A lone phenylalanine is the only aromatic residue at this site on a phage major tail protein. It sits in a β-strand whose backbone is available for hydrogen bonding, beside a patch of aliphatic side chains and a short polar loop. Our binder is a nanobody of 125 residues. Every structure and outcome we discuss is a computed prediction, and none comes from an experiment.

Target sequence: MAEERSEITPATAIKVTPTSGTVEKGKTTTLTVSFEPESATDKTFRAVSADPSTGTIAVKDMVITVTGVKAGKVSIPVISGNGQFATVAEVTVTEAGAAG

Starting nanobody: AVQLQASGGGFVQPGGSLRLSCAASGFTIYDKAIGWFRQAPGKEREFVSAILVILDYNYYADSVKGRFTISRDNSKNTVYLQMNSLRAEDTATYYCAAVDLRNIRIGRPESYAYWGQGTQVTVSS

In silico complex, binder last:
């Protein structure tokens, strides 16, 4: 039986920032997961790479590190631990040296 | 155009089973949330189940857990709801709905952007 506790603050949304980004092949960029309100008690979440052959991820705390593998676009969906909220970020992996 | 078509409803005795289908066209189900909702006469539309294919995540309302199973066939761009151990209170029009994964509350009908026509399920002895 679930009990309400005086220190529980329910989340109303999960966010990922930025919602789109770029990274060179072989380099990394980061996405930050947050909850609304910031005082939310349960901040657990899952994230997956929709295509690890384009970009892989690693999660530590509230940060998703995306490693570019192959030029292309990859979606990084994120779902709250209680399964009630989801969102997605898109990362474009560019060829190495695209800017120089 | 985006379209959803729910089908597979019918009349069944209590304890019986039905399988509903939600065929999608104009988009792929792979990167969407697909939800089932139901509405009985005189009642609010209520959440039944959802699938988020890319996350391999299935979500159920408490009232149907253990009795209903959501699944998909990506090659047919179709989601299914297997309904077992049906009860009189499961009688309703069943709707499927879809939305992009951006900023979604999975169990809330207001999160869903596209709605199909419903299919009637009647559970009666």
């Amino acid at each position: 039986m679930a009990e309400e506790r005086s220190e529980i603050t329910p989340a109303t949304a999960i966010k990922v920032t930025p919602t789109s980004g770029t990274v060179e092949k072989g380099k990394t960029t980061t996405l930050t997961v947050s909850f609304e309100p910031e005082s939310a008690t349960d901040k657990t979440f899952r994230a997956v790479s929709a295509d690890p052959s384009t970009g892989t991820i690693a999660v530590k705390d509230m940060v998703i590190t995306v490693t570019g593998v192959k030029a292309g676009k990859v979606s990084i969906p994120v779902i709250s631990g209680n399964g009630q909220f989801a969102t997605v970020a898109e990362v474009t992996v560019t060829e190495a040296g695209a800017a120089g | 155009a985006v379209q959803l078509q729910a089908s597979g409803g019918g009349f069944v005795q209590p304890g019986g089973s039905l399988r509903l289908s939600c065929a999608a066209s104009g988009f792929t189900i792979y990167d969407k949330a697909i939800g089932w909702f139901r509405q009985a006469p005189g009642k609010e539309r209520e959440f039944v189940s959802a699938i988020l294919v890319i996350l391999d995540y299935n979500y159920y309302a408490d009232s149907v857990k253990g009795r209903f199973t959501i699944s998909r066939d990506n090659s047919k761009n179709t989601v299914y709801l297997q309904m077992n151990s049906l009860r009189a209170e499961d009688t309703a029009t069943y709707y499927c709905a879809a939305v992009d994964l951006r900023n979604i509350r999975i169990g809330r009908p207001e999160s869903y952007a596209y709605w199909g026509q419903g299919t009637q399920v009647t559970v009666s002895s």

Numbering runs sequentially along each chain, without an antibody scheme, and residues belong to the binder unless marked as the target's. At the start, CDR3 lies along the target strand, with L101, N103, I104 and I106 forming backbone hydrogen bonds and R105 resting against that phenylalanine, target F85. In CDR2, I54, L55, Y57 and Y59 cover target A50, P77, I79, G83 and Q84. This design is the current lead until a mutant beats it.

Is the L101Q mutant worth pursuing for binding?

Result: No, it is predicted to bind far worse. L101 in CDR3 makes a backbone hydrogen bond with target T87, whereas the mutant cannot be placed reliably on the target. Glutamine offers the same backbone, so the loss probably comes from putting a polar amide where a hydrophobic side chain is preferred.

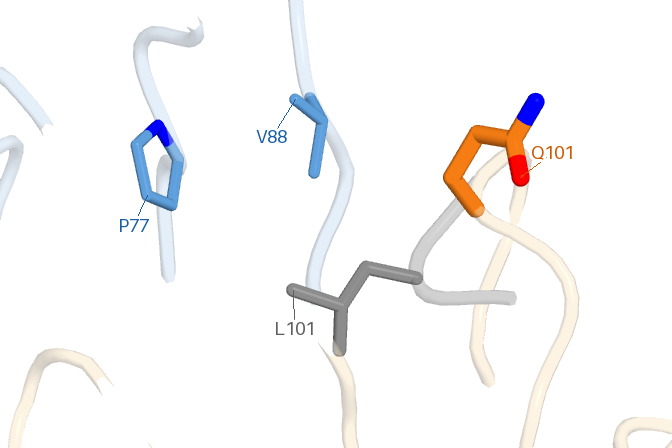
L101Q beside target P77 and V88, with the old side chain gray, the new one orange and target residues blue. Each close-up shows one of several predicted models, with close polar atoms joined by dashes; some don't hold up in repeat predictions, and the text doesn't count them.

Would swapping the current lead for the Y59W/L101H mutant improve our hit?

Result: No, the prediction is a large setback. Y59 lies against target Q84 and L101 bonds to target T87, but no dependable arrangement emerges for their replacements. Losing leucine again is suspect, though the bulkier tryptophan may share the blame.

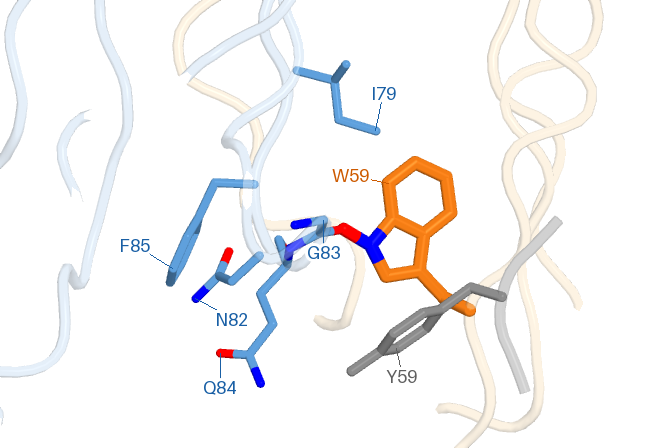
Y59W with target I79, N82, G83, Q84 and F85.

Is the Y59V/R105P/I106L mutant worse at binding than the current lead?

Result: Yes, it is computed to be far worse. The original residues contact target Q84 and F85, while the mutant's position is uncertain. Proline could distort the backbone just before I106 bonds to target Q84, but we cannot separate the three mutations.

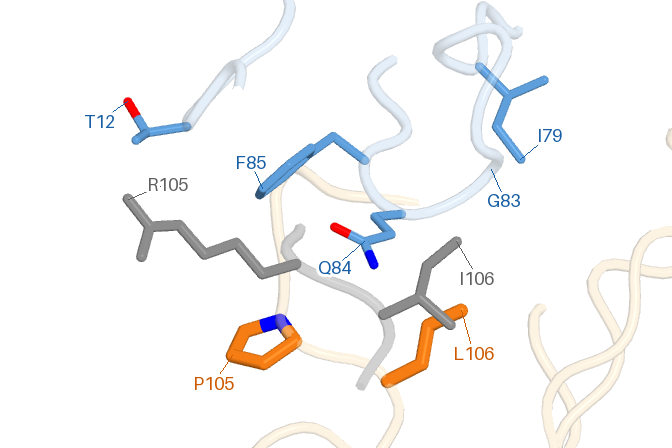
I106L and R105P with target T12, I79, G83, Q84 and F85.

Does the Y59F/I104L mutant deserve pursuing?

Result: No, its predicted binding is worse. L104 preserves the backbone bond and packing with target A86. F59, lacking the hydroxyl, leaves target Q84 and only grazes target N82 and G83, while N103 loses its side-chain bond to target T87. Either mutation could be responsible.

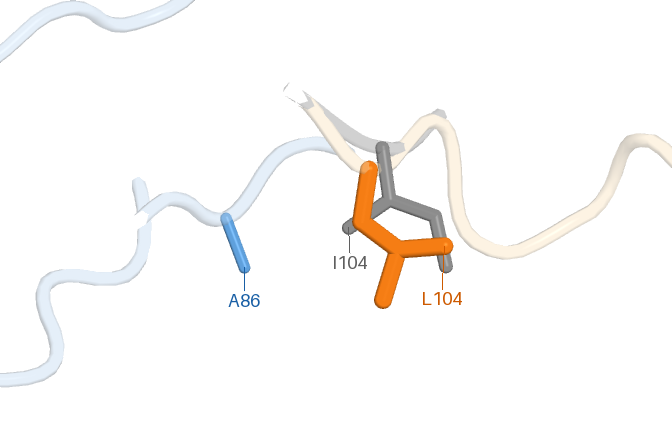
I104L next to target A86.

Would the I104G mutant improve on the current lead?

Result: No, it is modelled as a large setback. I104 meets target A86 through both backbone and side chain; with glycine, no trustworthy complex appears. Removing the side chain probably costs packing and loosens a segment that needs to stay extended.

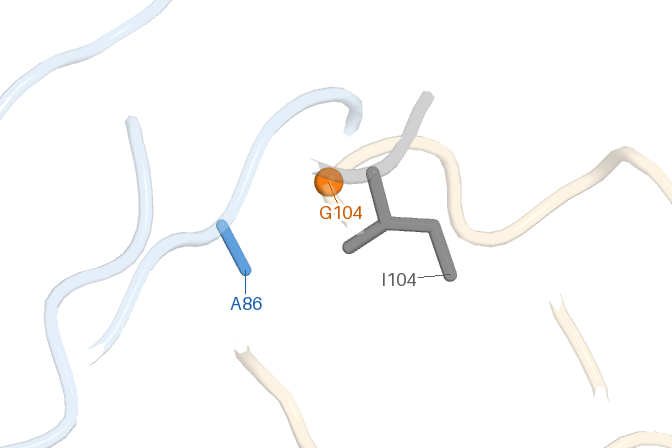
I104G next to target A86.

Is the Y30F/N103W mutant a poorer binder than the current lead?

Result: Yes, much poorer by prediction. N103 hydrogen bonds to target A86 and T87, whereas tryptophan merely brushes the alanine. In CDR1, position 30 loses its faint contact with target A50. The large indole plausibly disrupts strand pairing, though it is not tested alone.

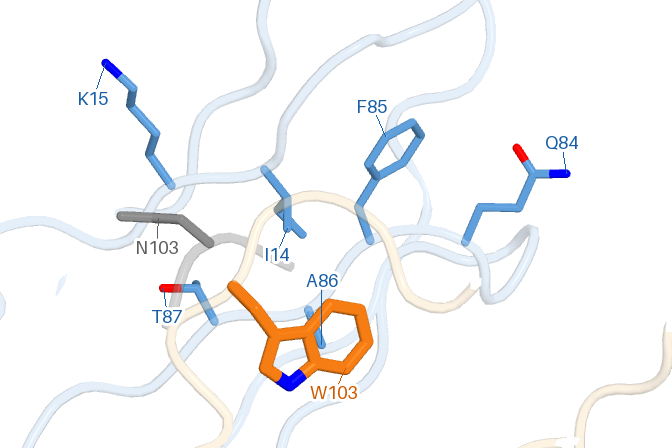
N103W with target I14, K15, Q84, F85, A86 and T87.

Is the R102H/N103G mutant worth taking further?

Result: Yes, it is predicted to bind better, and it becomes the current lead. H102, like the arginine, touches the target only lightly. G103 gives up the side-chain bond to target T87 but retains the backbone bonds to target A86 and T87. Meanwhile, L101 gains a backbone bond with target V88, and Y57 bonds to the backbone of target G83. Glycine may let the strands settle together, but the credit belongs to the pair.

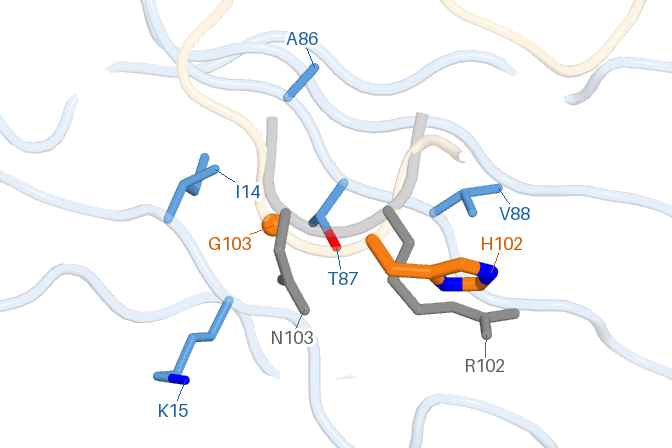
N103G and R102H with target I14, K15, A86, T87 and V88.

Would trading the current lead for the Y57R/I104L mutant help?

Result: No, we expect a large setback. L104 keeps the contacts with target A86. R57, however, loses tyrosine's packing against target I79 and G83, along with its hydrogen bond, and brings a positive charge near target R46. Repulsion and lost packing likely outweigh new contacts from L55 and Y59, although I104L may contribute.

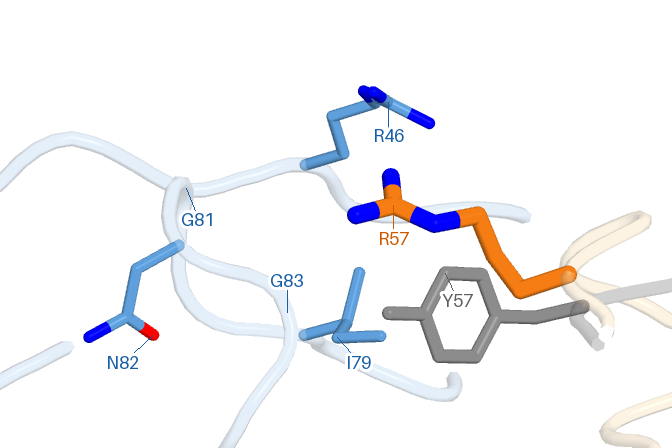
Y57R with target R46, I79, G81, N82 and G83.

Does the Y57V/R105W mutant bind less well than the current lead?

Result: Yes, its computed binding is far worse. V57 only skims target R46 and I79, and the bond to target G83 is gone. W105 keeps target F85 and adds target T12, while L52, L55 and H102 also gain packing. The extra contacts do not rescue this mutant, perhaps because valine is too short to do tyrosine's job.

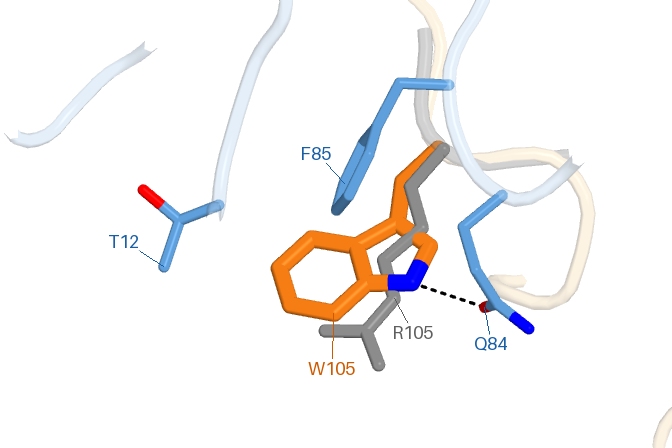
R105W with target T12, Q84 and F85.

Should we pursue the Y57F/R105Y mutant?

Result: No, it is expected to bind worse. F57 still covers target I79 and G83 but has no hydroxyl to bond with the glycine's backbone. Y105 retains target F85 and adds target Q84. The missing bond is a plausible cause, though this pair cannot establish it.

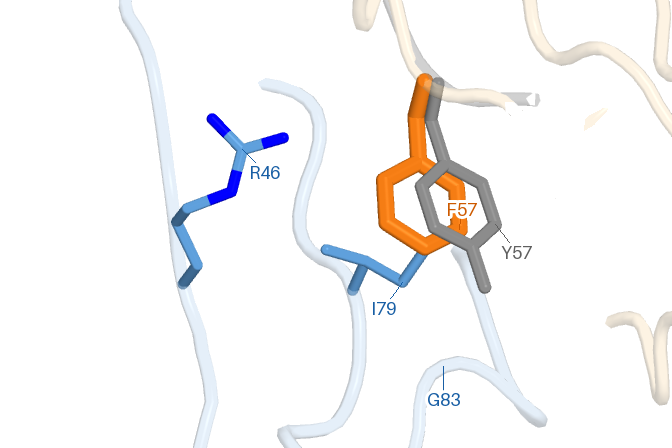
Y57F with target R46, I79 and G83.

Would switching to the I54V mutant improve our hit?

Result: No, it is predicted to be a lateral change, so the current lead stays. Valine meets target A50 and P77 as isoleucine does, while L55 gains contact with target V48 and H102 with target V88. Isoleucine's extra carbon seems dispensable here.

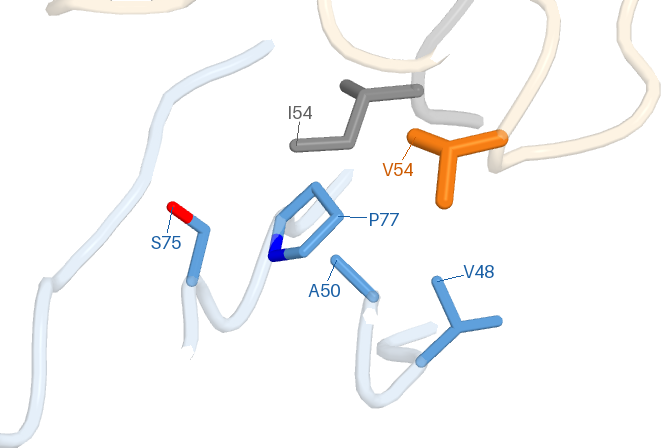
I54V with target V48, A50, S75 and P77.

Is the G103L/R105L mutant worse at binding than the current lead?

Result: Yes, far worse as modelled. G103 bonds to target A86 and T87, and R105 leans on target F85; the mutant has no reliable placement. As with tryptophan earlier, bulk at 103 may obstruct strand pairing, though the loss of arginine could also matter.

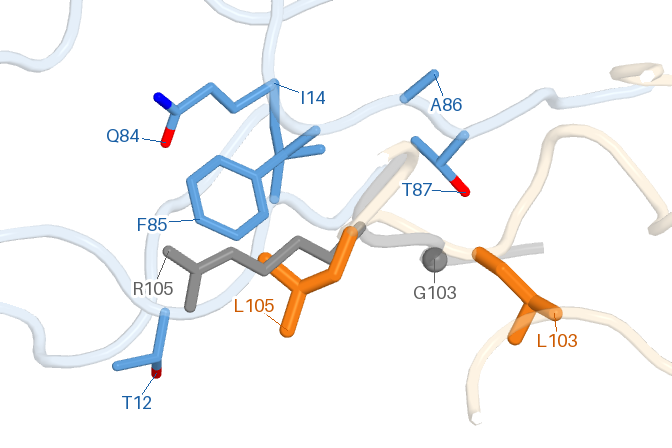
G103L and R105L, overlaid on the earlier design's pose, with target T12, I14 and Q84 through T87.

Is the Y57F mutant worth pursuing by itself?

Result: No, predicted binding is worse. The ring still lies against target I79 and G83, and H102 gains packing with target V88, but the bond to the backbone of target G83 disappears. This mutant isolates the hydroxyl, giving us good reason to infer that its hydrogen bond is useful.

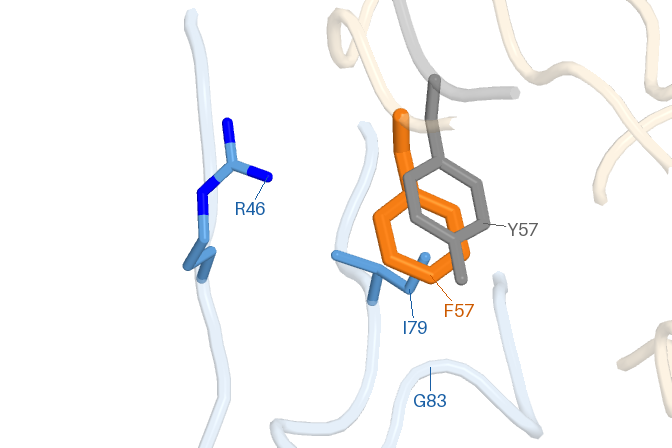
Y57F beside target R46, I79 and G83.

Would the G103V/R105N/I106Y mutant be a step up from the current lead?

Result: No, it is a large computed setback. The original residues follow the target from Q84 to T87, and their replacements yield no convincing complex. A branched residue at 103, a shorter polar one at 105 or a large ring at 106 could each upset that fit.

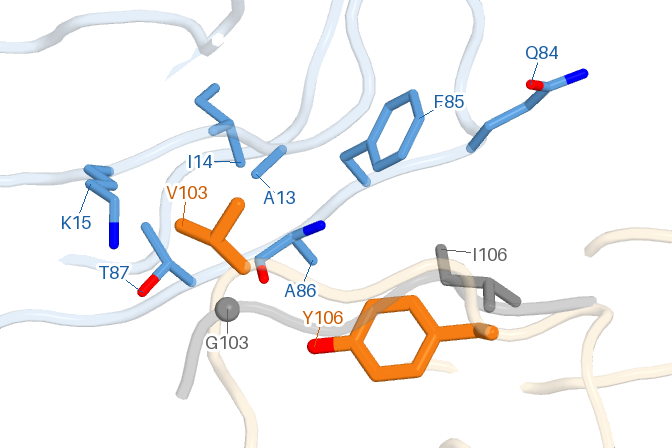
I106Y and G103V, overlaid on the earlier design's pose, with target A13 through K15 and Q84 through T87.

Is the I34V/H102R/A113D mutant a weaker binder than the current lead?

Result: Yes, it is predicted to be much weaker. Neither position 34 in CDR1 nor 113 in CDR3 consistently touches the target, before or after. R102, like histidine, grazes target T87 and V88, and also brushes target A86. The contacts do not explain so large a loss.

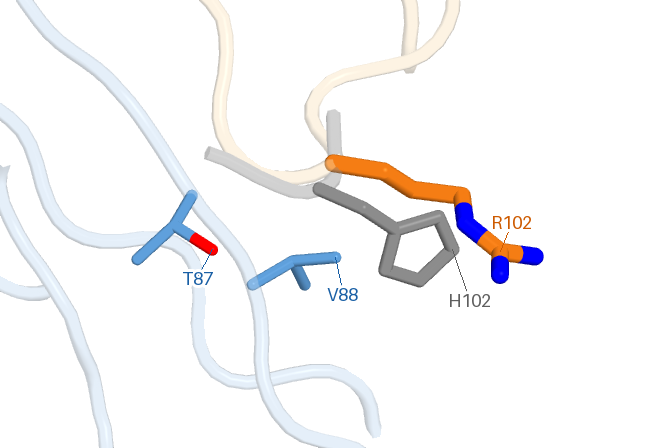
H102R beside target T87 and V88.

Is the Y30F/I54V/R108N mutant worth pursuing?

Result: Yes, its modelled binding is better, and all three mutations join the current lead. F30 stays in faint contact with target A50, V54 still meets target A50 and P77, and position 108 in CDR3 has no lasting contact either way. L55 gains packing with target V48 and H102 with target V88. I54V alone produces those same gains without a benefit, so the contacts leave this improvement unexplained.

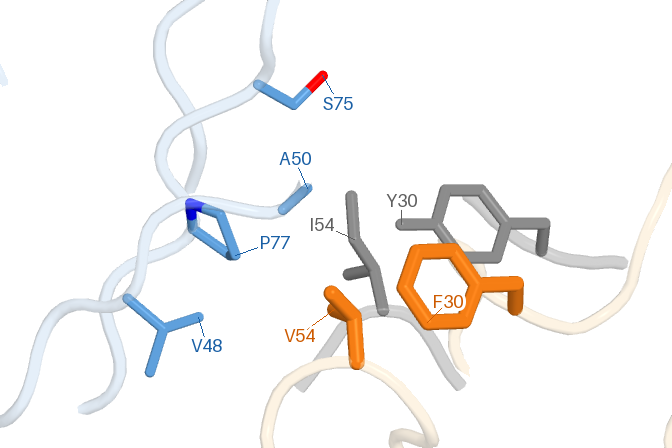
I54V and Y30F with target V48, A50, S75 and P77.

Would replacing the current lead with the F30Y/L52F/Y57F mutant improve our hit?

Result: No, the predicted setback is large. Y30 sits more firmly against target A50, and position 52 in CDR2 goes from skimming target I79 and A86 to pressing against target P77, A86 and V88. Yet F57 loses the bond to target G83, L101 and G103 lose their backbone bonds with target V88 and A86 respectively, and H102 loses its packing. The new ring at 52 may wedge CDR3 away from the strand, though its effect is not isolated.

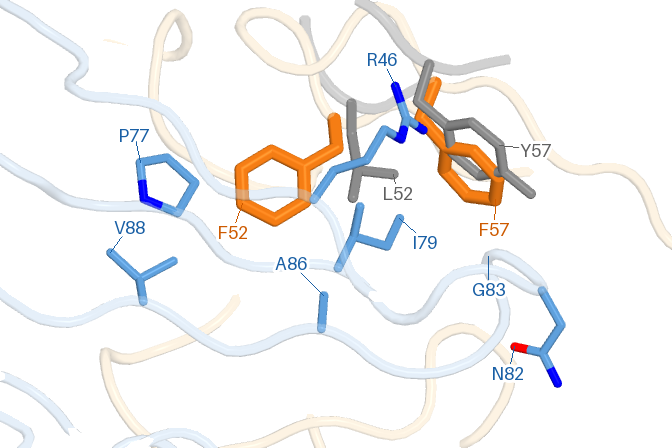
Y57F and L52F with target R46, P77, I79, N82, G83, A86 and V88.

Does the L55D/R105Y mutant bind worse than the current lead?

Result: Yes, far worse by prediction. L55 covers target V48, P77 and I79 and bonds through its backbone to target R46. Aspartate forms a salt bridge with that arginine but gives up target P77, while Y57 loses its packing with target I79 and its bond to target G83. Y105 keeps target F85 and adds target Q84. The salt bridge probably cannot repay the cost of placing a charge on a hydrophobic patch, although R105Y may contribute.

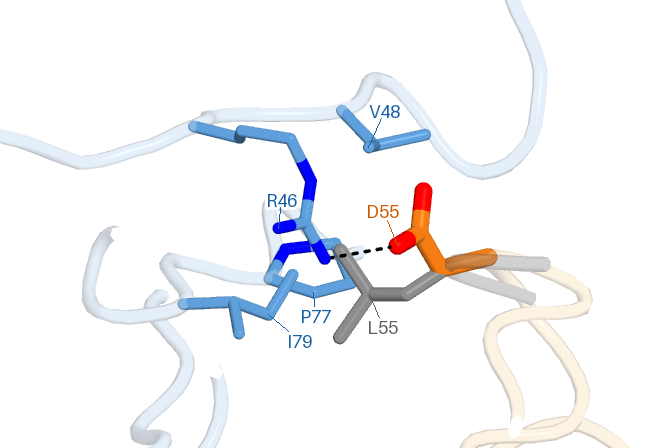
L55D with target R46, V48, P77 and I79.

Does the Y59K mutant merit pursuing?

Result: Yes, it is predicted to bind better and becomes the current lead. Y59 hydrogen bonds to target Q84, whereas lysine bonds to the backbone of target G83. Its flexible chain and charged amine plausibly suit an exposed carbonyl in this loop, and with only one mutation we can assign the credit.

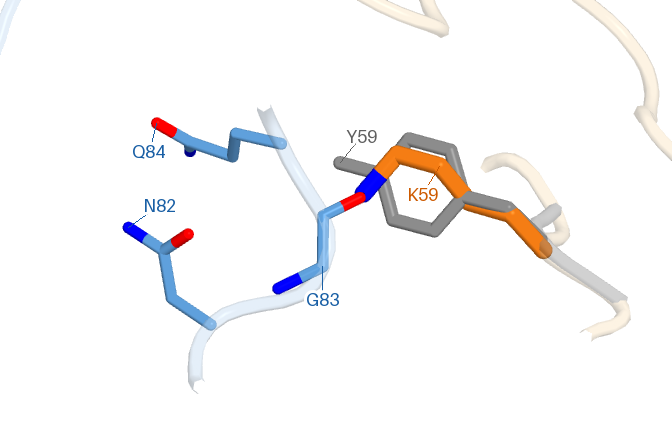
Y59K with target N82, G83 and Q84.

This mutant is the best design overall. It carries Y30F, I54V, Y59K, R102H, N103G and R108N, and is predicted to bind far better than the starting nanobody.

Final sequence: AVQLQASGGGFVQPGGSLRLSCAASGFTIFDKAIGWFRQAPGKEREFVSAILVVLDYNKYADSVKGRFTISRDNSKNTVYLQMNSLRAEDTATYYCAAVDLHGIRIGNPESYAYWGQGTQVTVSS

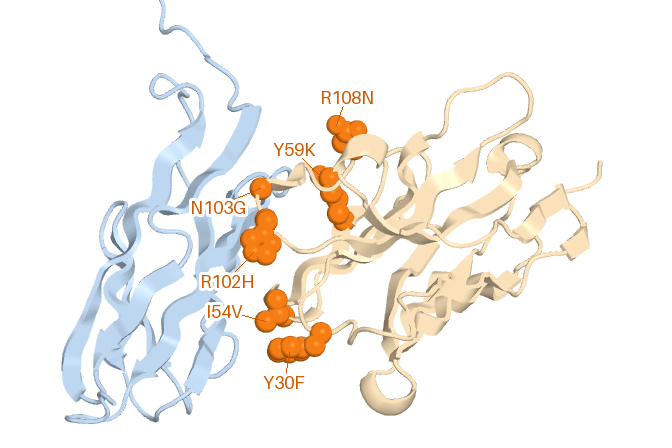
The whole final complex, with the target pale blue, the binder pale orange and side chains that differ from the start as orange spheres.

So what does this target want from a binder? The predictions favor a CDR3 that pairs its backbone with target Q84 through V88, using positions 101, 103, 104 and 106. They favor hydrophobic leucine at 101 against target V88, histidine at 102 together with tiny glycine at 103, and isoleucines at 104 and 106 over target A86 and I79. Arginine at 105 lies against target F85, and no mutant replacing it does better, though it is never changed alone.

In CDR2, the predictions favor valine or isoleucine at 54 and leucine at 55 over the patch formed by target V48, A50, P77 and I79. Tyrosine at 57 supplies both a ring for packing and a hydroxyl for the backbone of target G83, which lysine at 59 also reaches.

They argue against a polar residue at 101, glycine at 104 and removing the hydroxyl at 57. Less directly, because the evidence comes from combined mutations, they also disfavor bulk at 52 or 103, a negative charge at 55 and a positive one at 57 near target R46. In these models, added packing or a new salt bridge does not rescue a mutant that gives up hydrogen bonds to the target's backbone.